# Mutations in a minibinder against a cyclophilin-like protein

The target was a bacterial cyclophilin TM1367-like domain-containing protein.

Target sequence: MIEPGKLVRVKIGDLTLNAELYRSDAAEDFWESLPQSGTVNRWGQEVYAAIPLQLEPTAEDREVVFVGELAYWPPGSALCVFWGPTPASRSPEEIRAASKVIPLGRLRIVPTPDLDSSQAGDTITVERAE

Starting binder sequence: NPMTPRELLADRERLLAFHREVAQATIDHLEELKRQGAENMPPMQAMVKYARKKLPEIEAEIARLEAEIARLRRIVGQ

The two are predicted to dock like this:
Amino acid sequence: MIEPGKLVRVKIGDLTLNAELYRSDAAEDFWESLPQSGTVNRWGQEVYAAIPLQLEPTAEDREVVFVGELAYWPPGSALCVFWGPTPASRSPEEIRAASKVIPLGRLRIVPTPDLDSSQAGDTITVERAE
Amino acid sequence: NPMTPRELLADRERLLAFHREVAQATIDHLEELKRQGAENMPPMQAMVKYARKKLPEIEAEIARLEAEIARLRRIVGQ
């Protein structure tokens, strides 16, 4: 039997989103650390926020990410949510982090206009939805 | 099939606009971190370091695209 990934609720300001975490050790460590909260910084079509969690780099870390991906950025100890190009992107079609990130999961629905309305200083929270 | 010169010009103009946007976004982000007093906090220092390294690279790419567009415009007669 294939078990589903763990469900989380992501809130950014007034926006509430659902995401499914990957089954990786890093995603399990993130799950066990929940709830997490931080102050949003905007970076193109990405938000990031420092959180009190230290995850170690893995072989599966990537600079290029998927639309709606949640990831951890080790240099800033930051939770990231990507939904489009960032200032690190090399073209409008690429979603790229500043450096390798540890993949954590994916948003189930990516409401780009609502995400584009998020602002630096908003609070991001992640909590278990199970 | 390879791009025609006219198609290549349009592609390069799109990339130039994109890189100008990302350069401005990089500047704005650095200014916002400075305004927050955050550039000296360890998590934000990593982003400041990245942005300071990256901005000259983006500016160099803009310059390369500007030169290529000028050459392409002469070829297509614009």
């Amino acid at each position: 039997m294939i078990e589903p990934g763990k469900l989380v609720r992501v809130k950014i300001g007034d926006l509430t989103l659902n995401a499914e975490l990957y089954r990786s050790d890093a995603a399990e460590d993130f799950w066990e650390s929940l709830p997490q909260s931080g102050t949003v910084n905007r970076w193109g079509q990405e938000v990031y926020a420092a959180i009190p969690l230290q995850l170690e780099p893995t072989a599966e870390d990537r600079e290029v990410v998927f639309v709606g991906e949640l990831a951890y950025w080790p240099p800033g100890s930051a939770l990231c949510v990507f939904w489009g190009p960032t200032p690190a992107s090399r073209s409008p079609e690429e979603i790229r982090a500043a450096s390798k990130v540890i993949p954590l999961g994916r948003l189930r629905i990516v409401p780009t206009p609502d995400l584009d309305s998020s602002q630096a200083g908003d609070t991001i929270t992640v909590e278990r939805a199970e | 099939n390879p791009m025609t010169p006219r198609e290549l010009l349009a592609d390069r103009e799109r990339l130039l606009a994109f890189h100008r946007e990302v350069a401005q976004a990089t500047i704005d982000h650095l200014e916002e971190l400075k305004r927050q007093g955050a550039e000296n906090m360890p998590p934000m220092q990593a982003m400041v370091k990245y942005a300071r390294k990256k901005l000259p690279e983006i500016e160099a790419e803009i310059a390369r695209l500007e030169a290529e567009i000028a050459r392409l415009r002469r070829i297509v007669g614009q």

All structures and outcomes below are a structural model's predictions, plausible but unconfirmed by measurement.

1. The way I read the prediction, M47->Q + I58->V was a loss for binding. Binder Q47 met the same target rings as methionine had, W43, Y48 and W73, but a polar amide probably suited that aromatic patch less well. The shorter V58 gave up a marginal contact with target P87. The starting design remained the current lead.

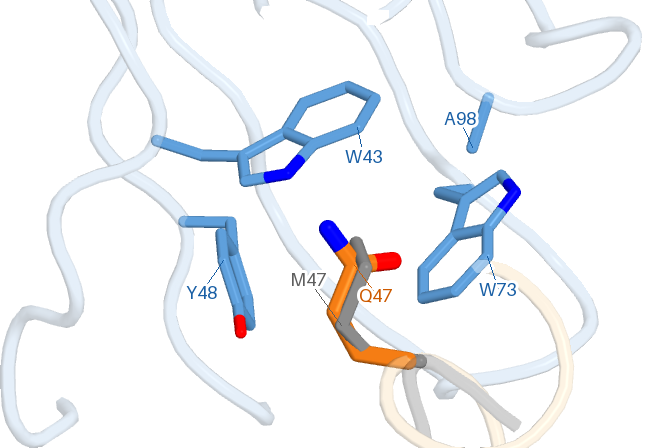
M47->Q beside target W43, Y48 and W73, with the old side chain gray, the new one orange and target residues blue. These views use one predicted model apiece and draw its polar contacts as dashes; only those that persist from model to model count as bonds in the text.

2. Predicted binding, given R14->Y + F18->M, dropped steeply. In the current lead, R14 formed a salt bridge with target E93, and F18 lay against the target loop at P85, S89, R90, S91 and P92. The mutant could not be placed reliably on the target. Losing the charge, the ring or both may have been responsible, and neither mutation was kept.

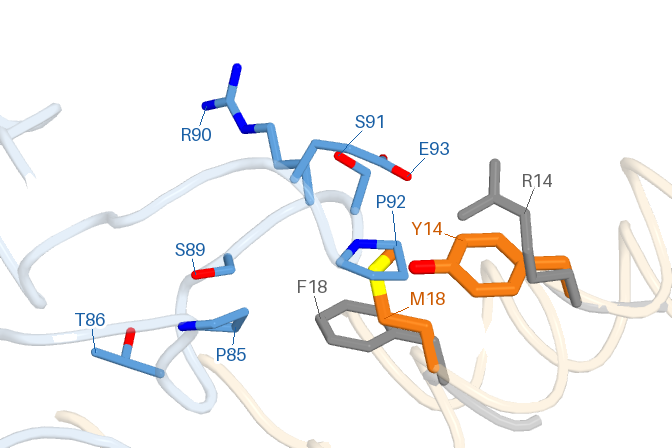
R14->Y + F18->M, overlaid on the earlier pose, near target P85, S91, P92 and E93.

3. For the modelled complex, L33->R + Y50->F was an affinity-neutral change. Binder F50 kept tyrosine's contacts with target W43 and A98 and added A88, suggesting that the hydroxyl was dispensable. Binder R33 lost leucine's faint contact with target N41. The current lead was unchanged.

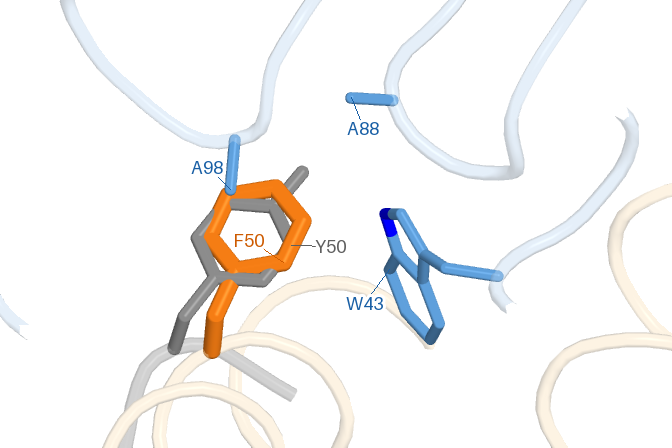
Y50->F beside target W43, A88 and A98.

4. As I see it, P43->E + M44->K was a predicted gain for binding. Binder E43 still met target A50 but no longer G76, and K44 only grazed target N41, where methionine had rested on N41 and Y48. A new hydrogen bond from binder Q36 to target N41 may have helped, though the reduced packing offered no explanation. This mutant became the current lead.

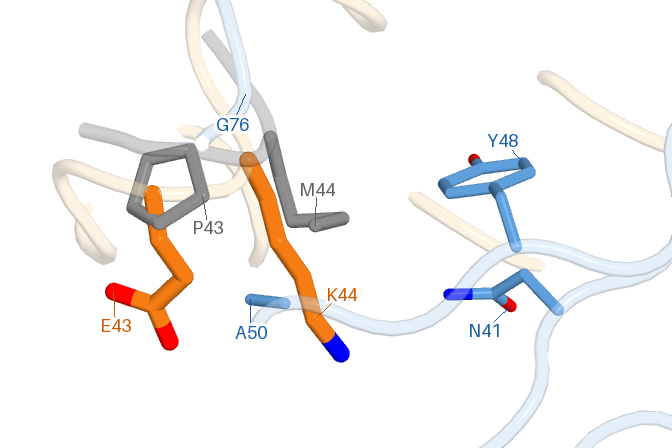
P43->E + M44->K beside target N41, Y48, A50 and G76.

5. Computed binding, given L33->I + E43->P, rose. The restored proline met target Y48 and G76 as well as A50, a largely nonpolar surface that plausibly suited its ring better than glutamate. Binder position 33 stayed marginal, while F18, A25 and Y50 gained contacts with target R90, P87 and A88, respectively. Both mutations were carried forward, along with K44.

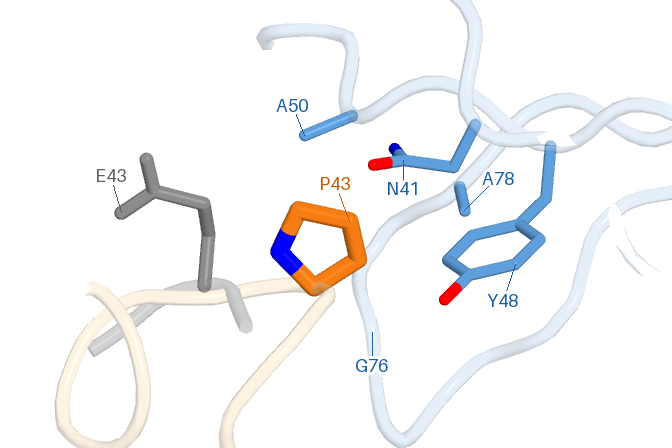
E43->P beside target Y48, A50 and G76.

6. For the binder on its target, P43->A + K44->R + A46->K was predicted to reduce affinity greatly. Binder A43 lost target A50, R44 remained peripheral, and binder A25 parted from target P87. Binder K46 retained alanine's contacts with target W73 and P75 and added a hydrogen bond to the P75 backbone. Holding a long, charged side chain against those rings may have cost more than the bond returned. The mutant was discarded.

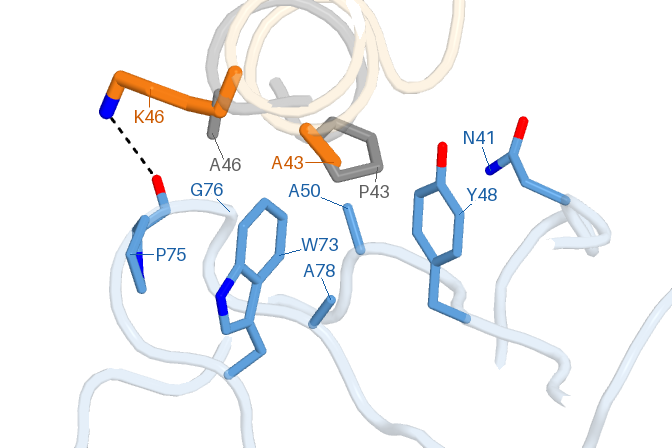
P43->A + A46->K beside target Y48, A50, W73 and P75.

7. To my eye, D11->E + V22->M + Y50->M was a gain for modelled binding. Binder M22 reached target T86 in addition to P87, while M50 kept target W43 and A98 and traded A88 for W73. Flexible, nonpolar methionines may have fitted these surfaces more closely. Binder K54 also ceased to lie near the like-charged target R90, and position 11 had no lasting contact before or after. All three mutations entered the current lead.

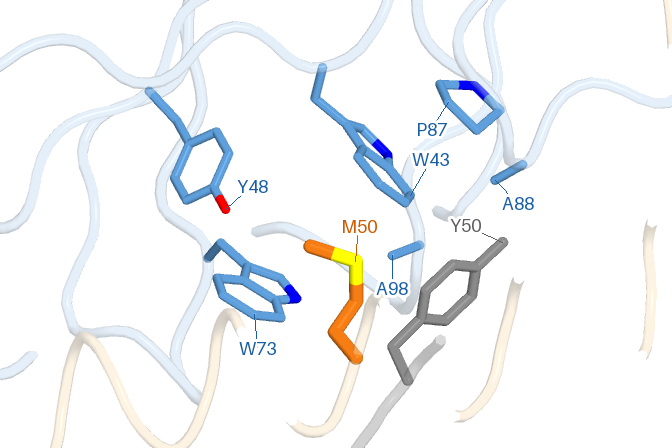
Y50->M beside target W43, W73, A88 and A98.

8. Expected binding, given F18->M + E32->A + M47->L, fell sharply. In the current lead, F18 covered target P85, S89, S91 and P92, E32 touched target A120, and M47 met target N41 and Y48. No dependable bound structure emerged for the mutant, which was set aside. The recurrence of F18->M cast suspicion on the loss of the ring without isolating it.

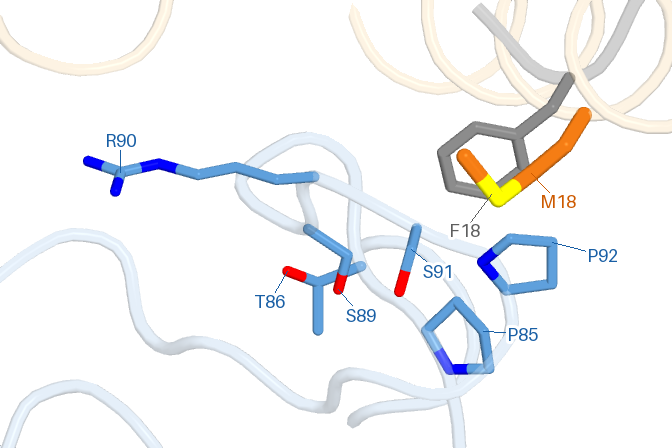
F18->M beside target P85, S89, S91 and P92.

9. For the computed complex, F18->Y + E32->A + K54->E was a strongly affinity-reducing change. The mutant's position on the target was uncertain, so its contacts could not be read. Tyrosine preserved the ring at binder position 18 but added a hydroxyl that the target loop may not have accommodated. Glutamate reversed the charge where binder K54 had lain along target W43, P87 and A88, another possible cause. The current lead stood.

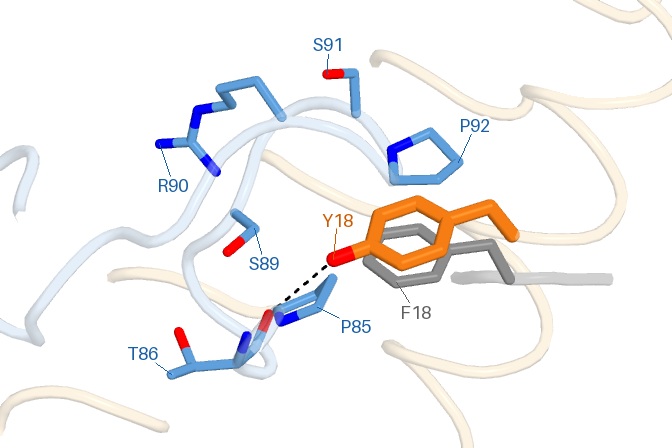
F18->Y beside target P85, S89, S91 and P92.

10. The way I see it, R14->Y + M47->H was a large predicted loss for binding. Binder Y14 still rested on target P92, but the salt bridge to E93 became a hydrogen bond. Binder H47 kept target Y48 and exchanged N41 for W73. As with glutamine earlier, a more polar residue may have been poorly suited to these rings. Neither mutation was retained.

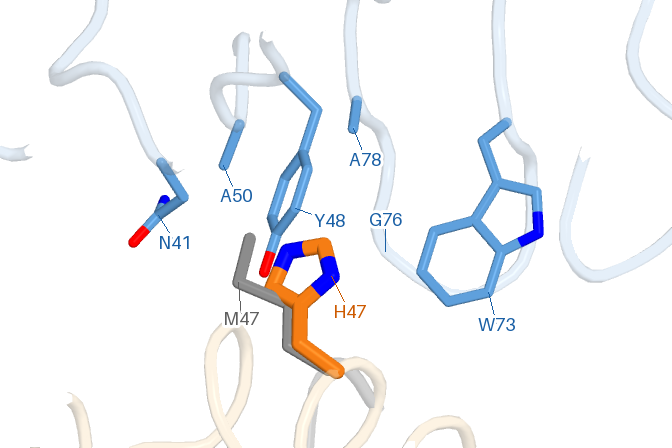
M47->H beside target N41, Y48 and W73.

11. Modelled binding, given R14->Y + A51->M, dropped. Tyrosine again offered target E93 a hydrogen bond in place of a charge pair, a likely contributor. Binder M51 touched target W43 as alanine had, finding no new partner for its extra bulk, and binder H29 lost its packing against target Y48. The current lead was kept.

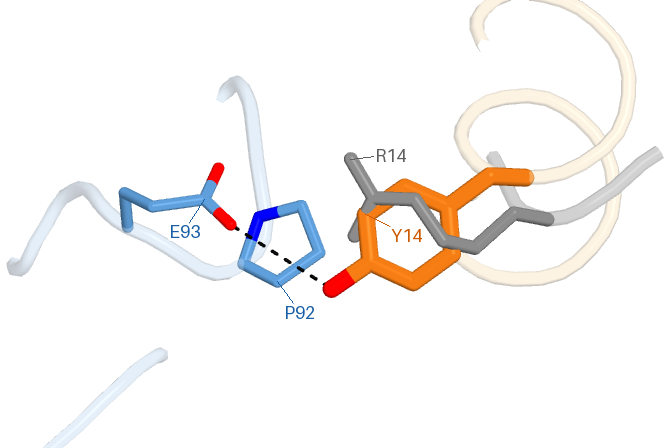
R14->Y beside target P92 and E93.

12. For the bound pair, E32->A + R35->H + P43->Y was predicted to be affinity-neutral. Binder A32 only brushed target A120, where glutamate had made firmer contact, and position 35 stayed clear of the target. Binder Y43 met target A50 as proline had. The mutant was not adopted, but it suggested that E32->A had not been the main problem in mutants 8 and 9.

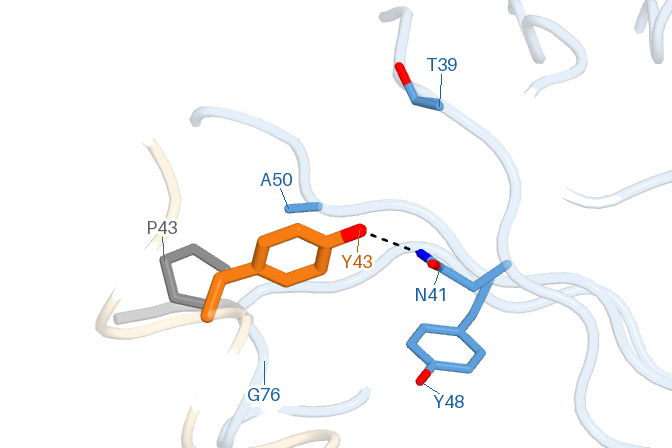
P43->Y beside target Y48, A50 and G76.

13. On my reading, E32->I + A46->R was a heavy loss for computed binding. The binder shifted: position 32 moved from target A120 to P52, and position 46 left target P75 to form a salt bridge with E56. Binder R14 and L15 lost their packing against target P92 and S91. The new charge pair apparently did not compensate for the displacement, and the mutant was dropped.

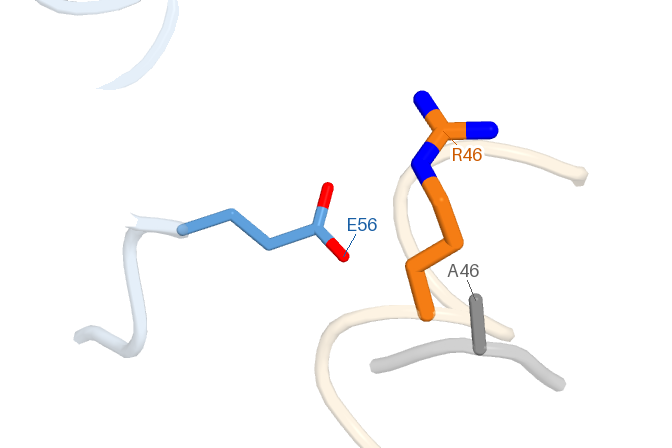
A46->R beside target E56, with the old binder overlaid on the new pose.

14. Predicted binding, given I33->L + K53->A, rose. Binder position 33 skimmed target N41 with either side chain, and position 53 made no persistent contact with either. Binder H29 gained packing against target N41, so the effect may have been indirect, but the contacts did little to explain it. The reverse exchange at position 33 had also accompanied a gain, so leucine could not be given the credit. This mutant became the current lead.

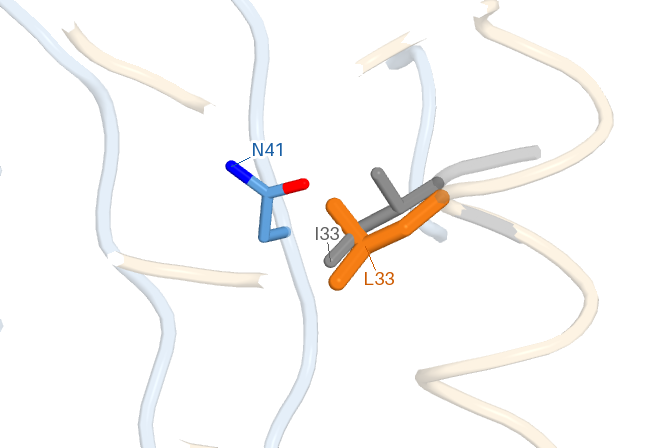
I33->L beside target N41.

15. For the modelled complex, H29->Y + L33->E + I58->M was a severely affinity-reducing change. Binder Y29 kept target W43 and the hydrogen bond to Y48, but lost histidine's packing against N41 and Y48. Binder E33 made no lasting contact, and M58 loosened from target P87. Binder M50 and K54 also parted from target W43, perhaps because the larger ring at position 29 disturbed the fit. The mutations were not kept.

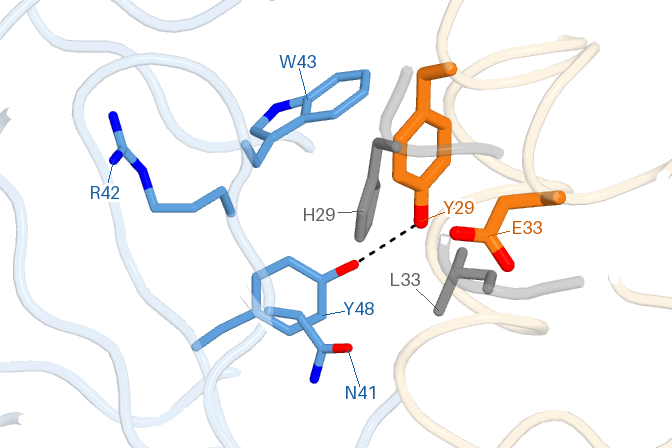
H29->Y + L33->E beside target N41, W43 and Y48.

16. As I read it, H19->R + A46->G + I58->F was a major loss for expected binding. Where histidine had grazed target S89 and R90, binder R19 hydrogen-bonded to the backbone of P87 and S89. Binder T26 and K54 gained hydrogen bonds too, and F58 stayed on target P87, so the contacts explained the loss poorly. Binder G46 held target P75 only faintly, and glycine may also have destabilized the second helix. The current lead was unchanged.

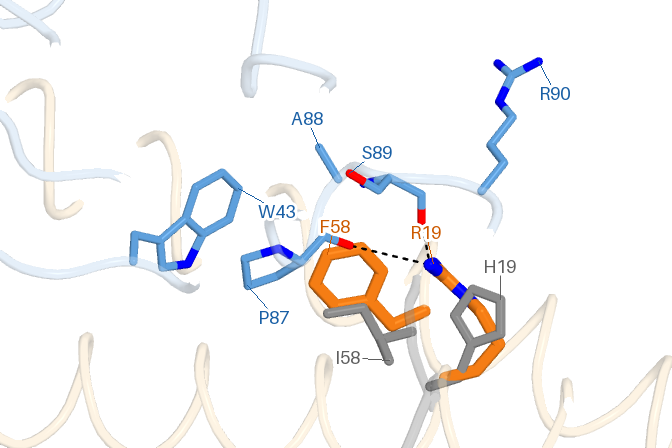
H19->R + I58->F beside target P87, S89 and R90.

17. Computed binding, given F18->G + E32->D, dropped steeply. Glycine removed the entire side chain that had covered target P85, S89, S91 and P92, while aspartate shortened the one facing target A120. No trustworthy arrangement of the complex resulted. Since even alanine had seemed tolerable at binder position 32, the missing ring was the likelier cause. The mutant was discarded.

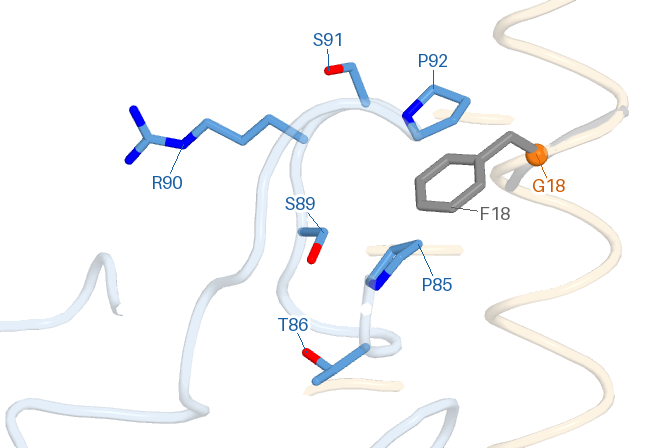
F18->G, overlaid on the earlier pose, near target P85, S89, S91 and P92.

The best design was mutant 14, which had a confidently modelled interface and was predicted to bind far better than the start. With positions 33 and 43 back to their original residues, its net changes were D11->E + V22->M + M44->K + Y50->M + K53->A.

Final binder sequence: NPMTPRELLAERERLLAFHREMAQATIDHLEELKRQGAENMPPKQAMVKMARAKLPEIEAEIARLEAEIARLRRIVGQ

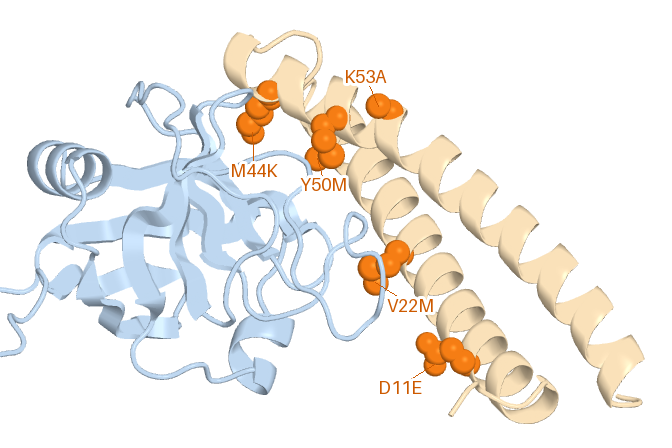
The final complex, with the target pale blue, the binder pale orange and side chains that differ from the start as orange spheres.

Every mutant combined mutations, so preferences at single positions remained inferences. Along the target loop from P85 to E93, the predictions favored phenylalanine at binder position 18 and arginine at 14 to pair with target E93. Nonpolar L15, M22 and I58 of the binder completed the cover of that loop. Around the target's aromatic W43, Y48 and W73, they favored binder H29, hydrogen-bonded to Y48, flexible nonpolar methionines at 47 and 50, the long side chain of K54, and a small alanine at 46 against target P75. Binder positions 32, 33, 35 and 43 appeared more accommodating.

The predictions disfavored mutants that replaced binder F18, even with tyrosine, removed the charge at 14, enlarged the ring at 29, made 47 polar, or put glycine or a long basic residue at 46. Added hydrogen bonds and salt bridges did not reliably signal improvement, and several appeared in mutants with much poorer predicted binding.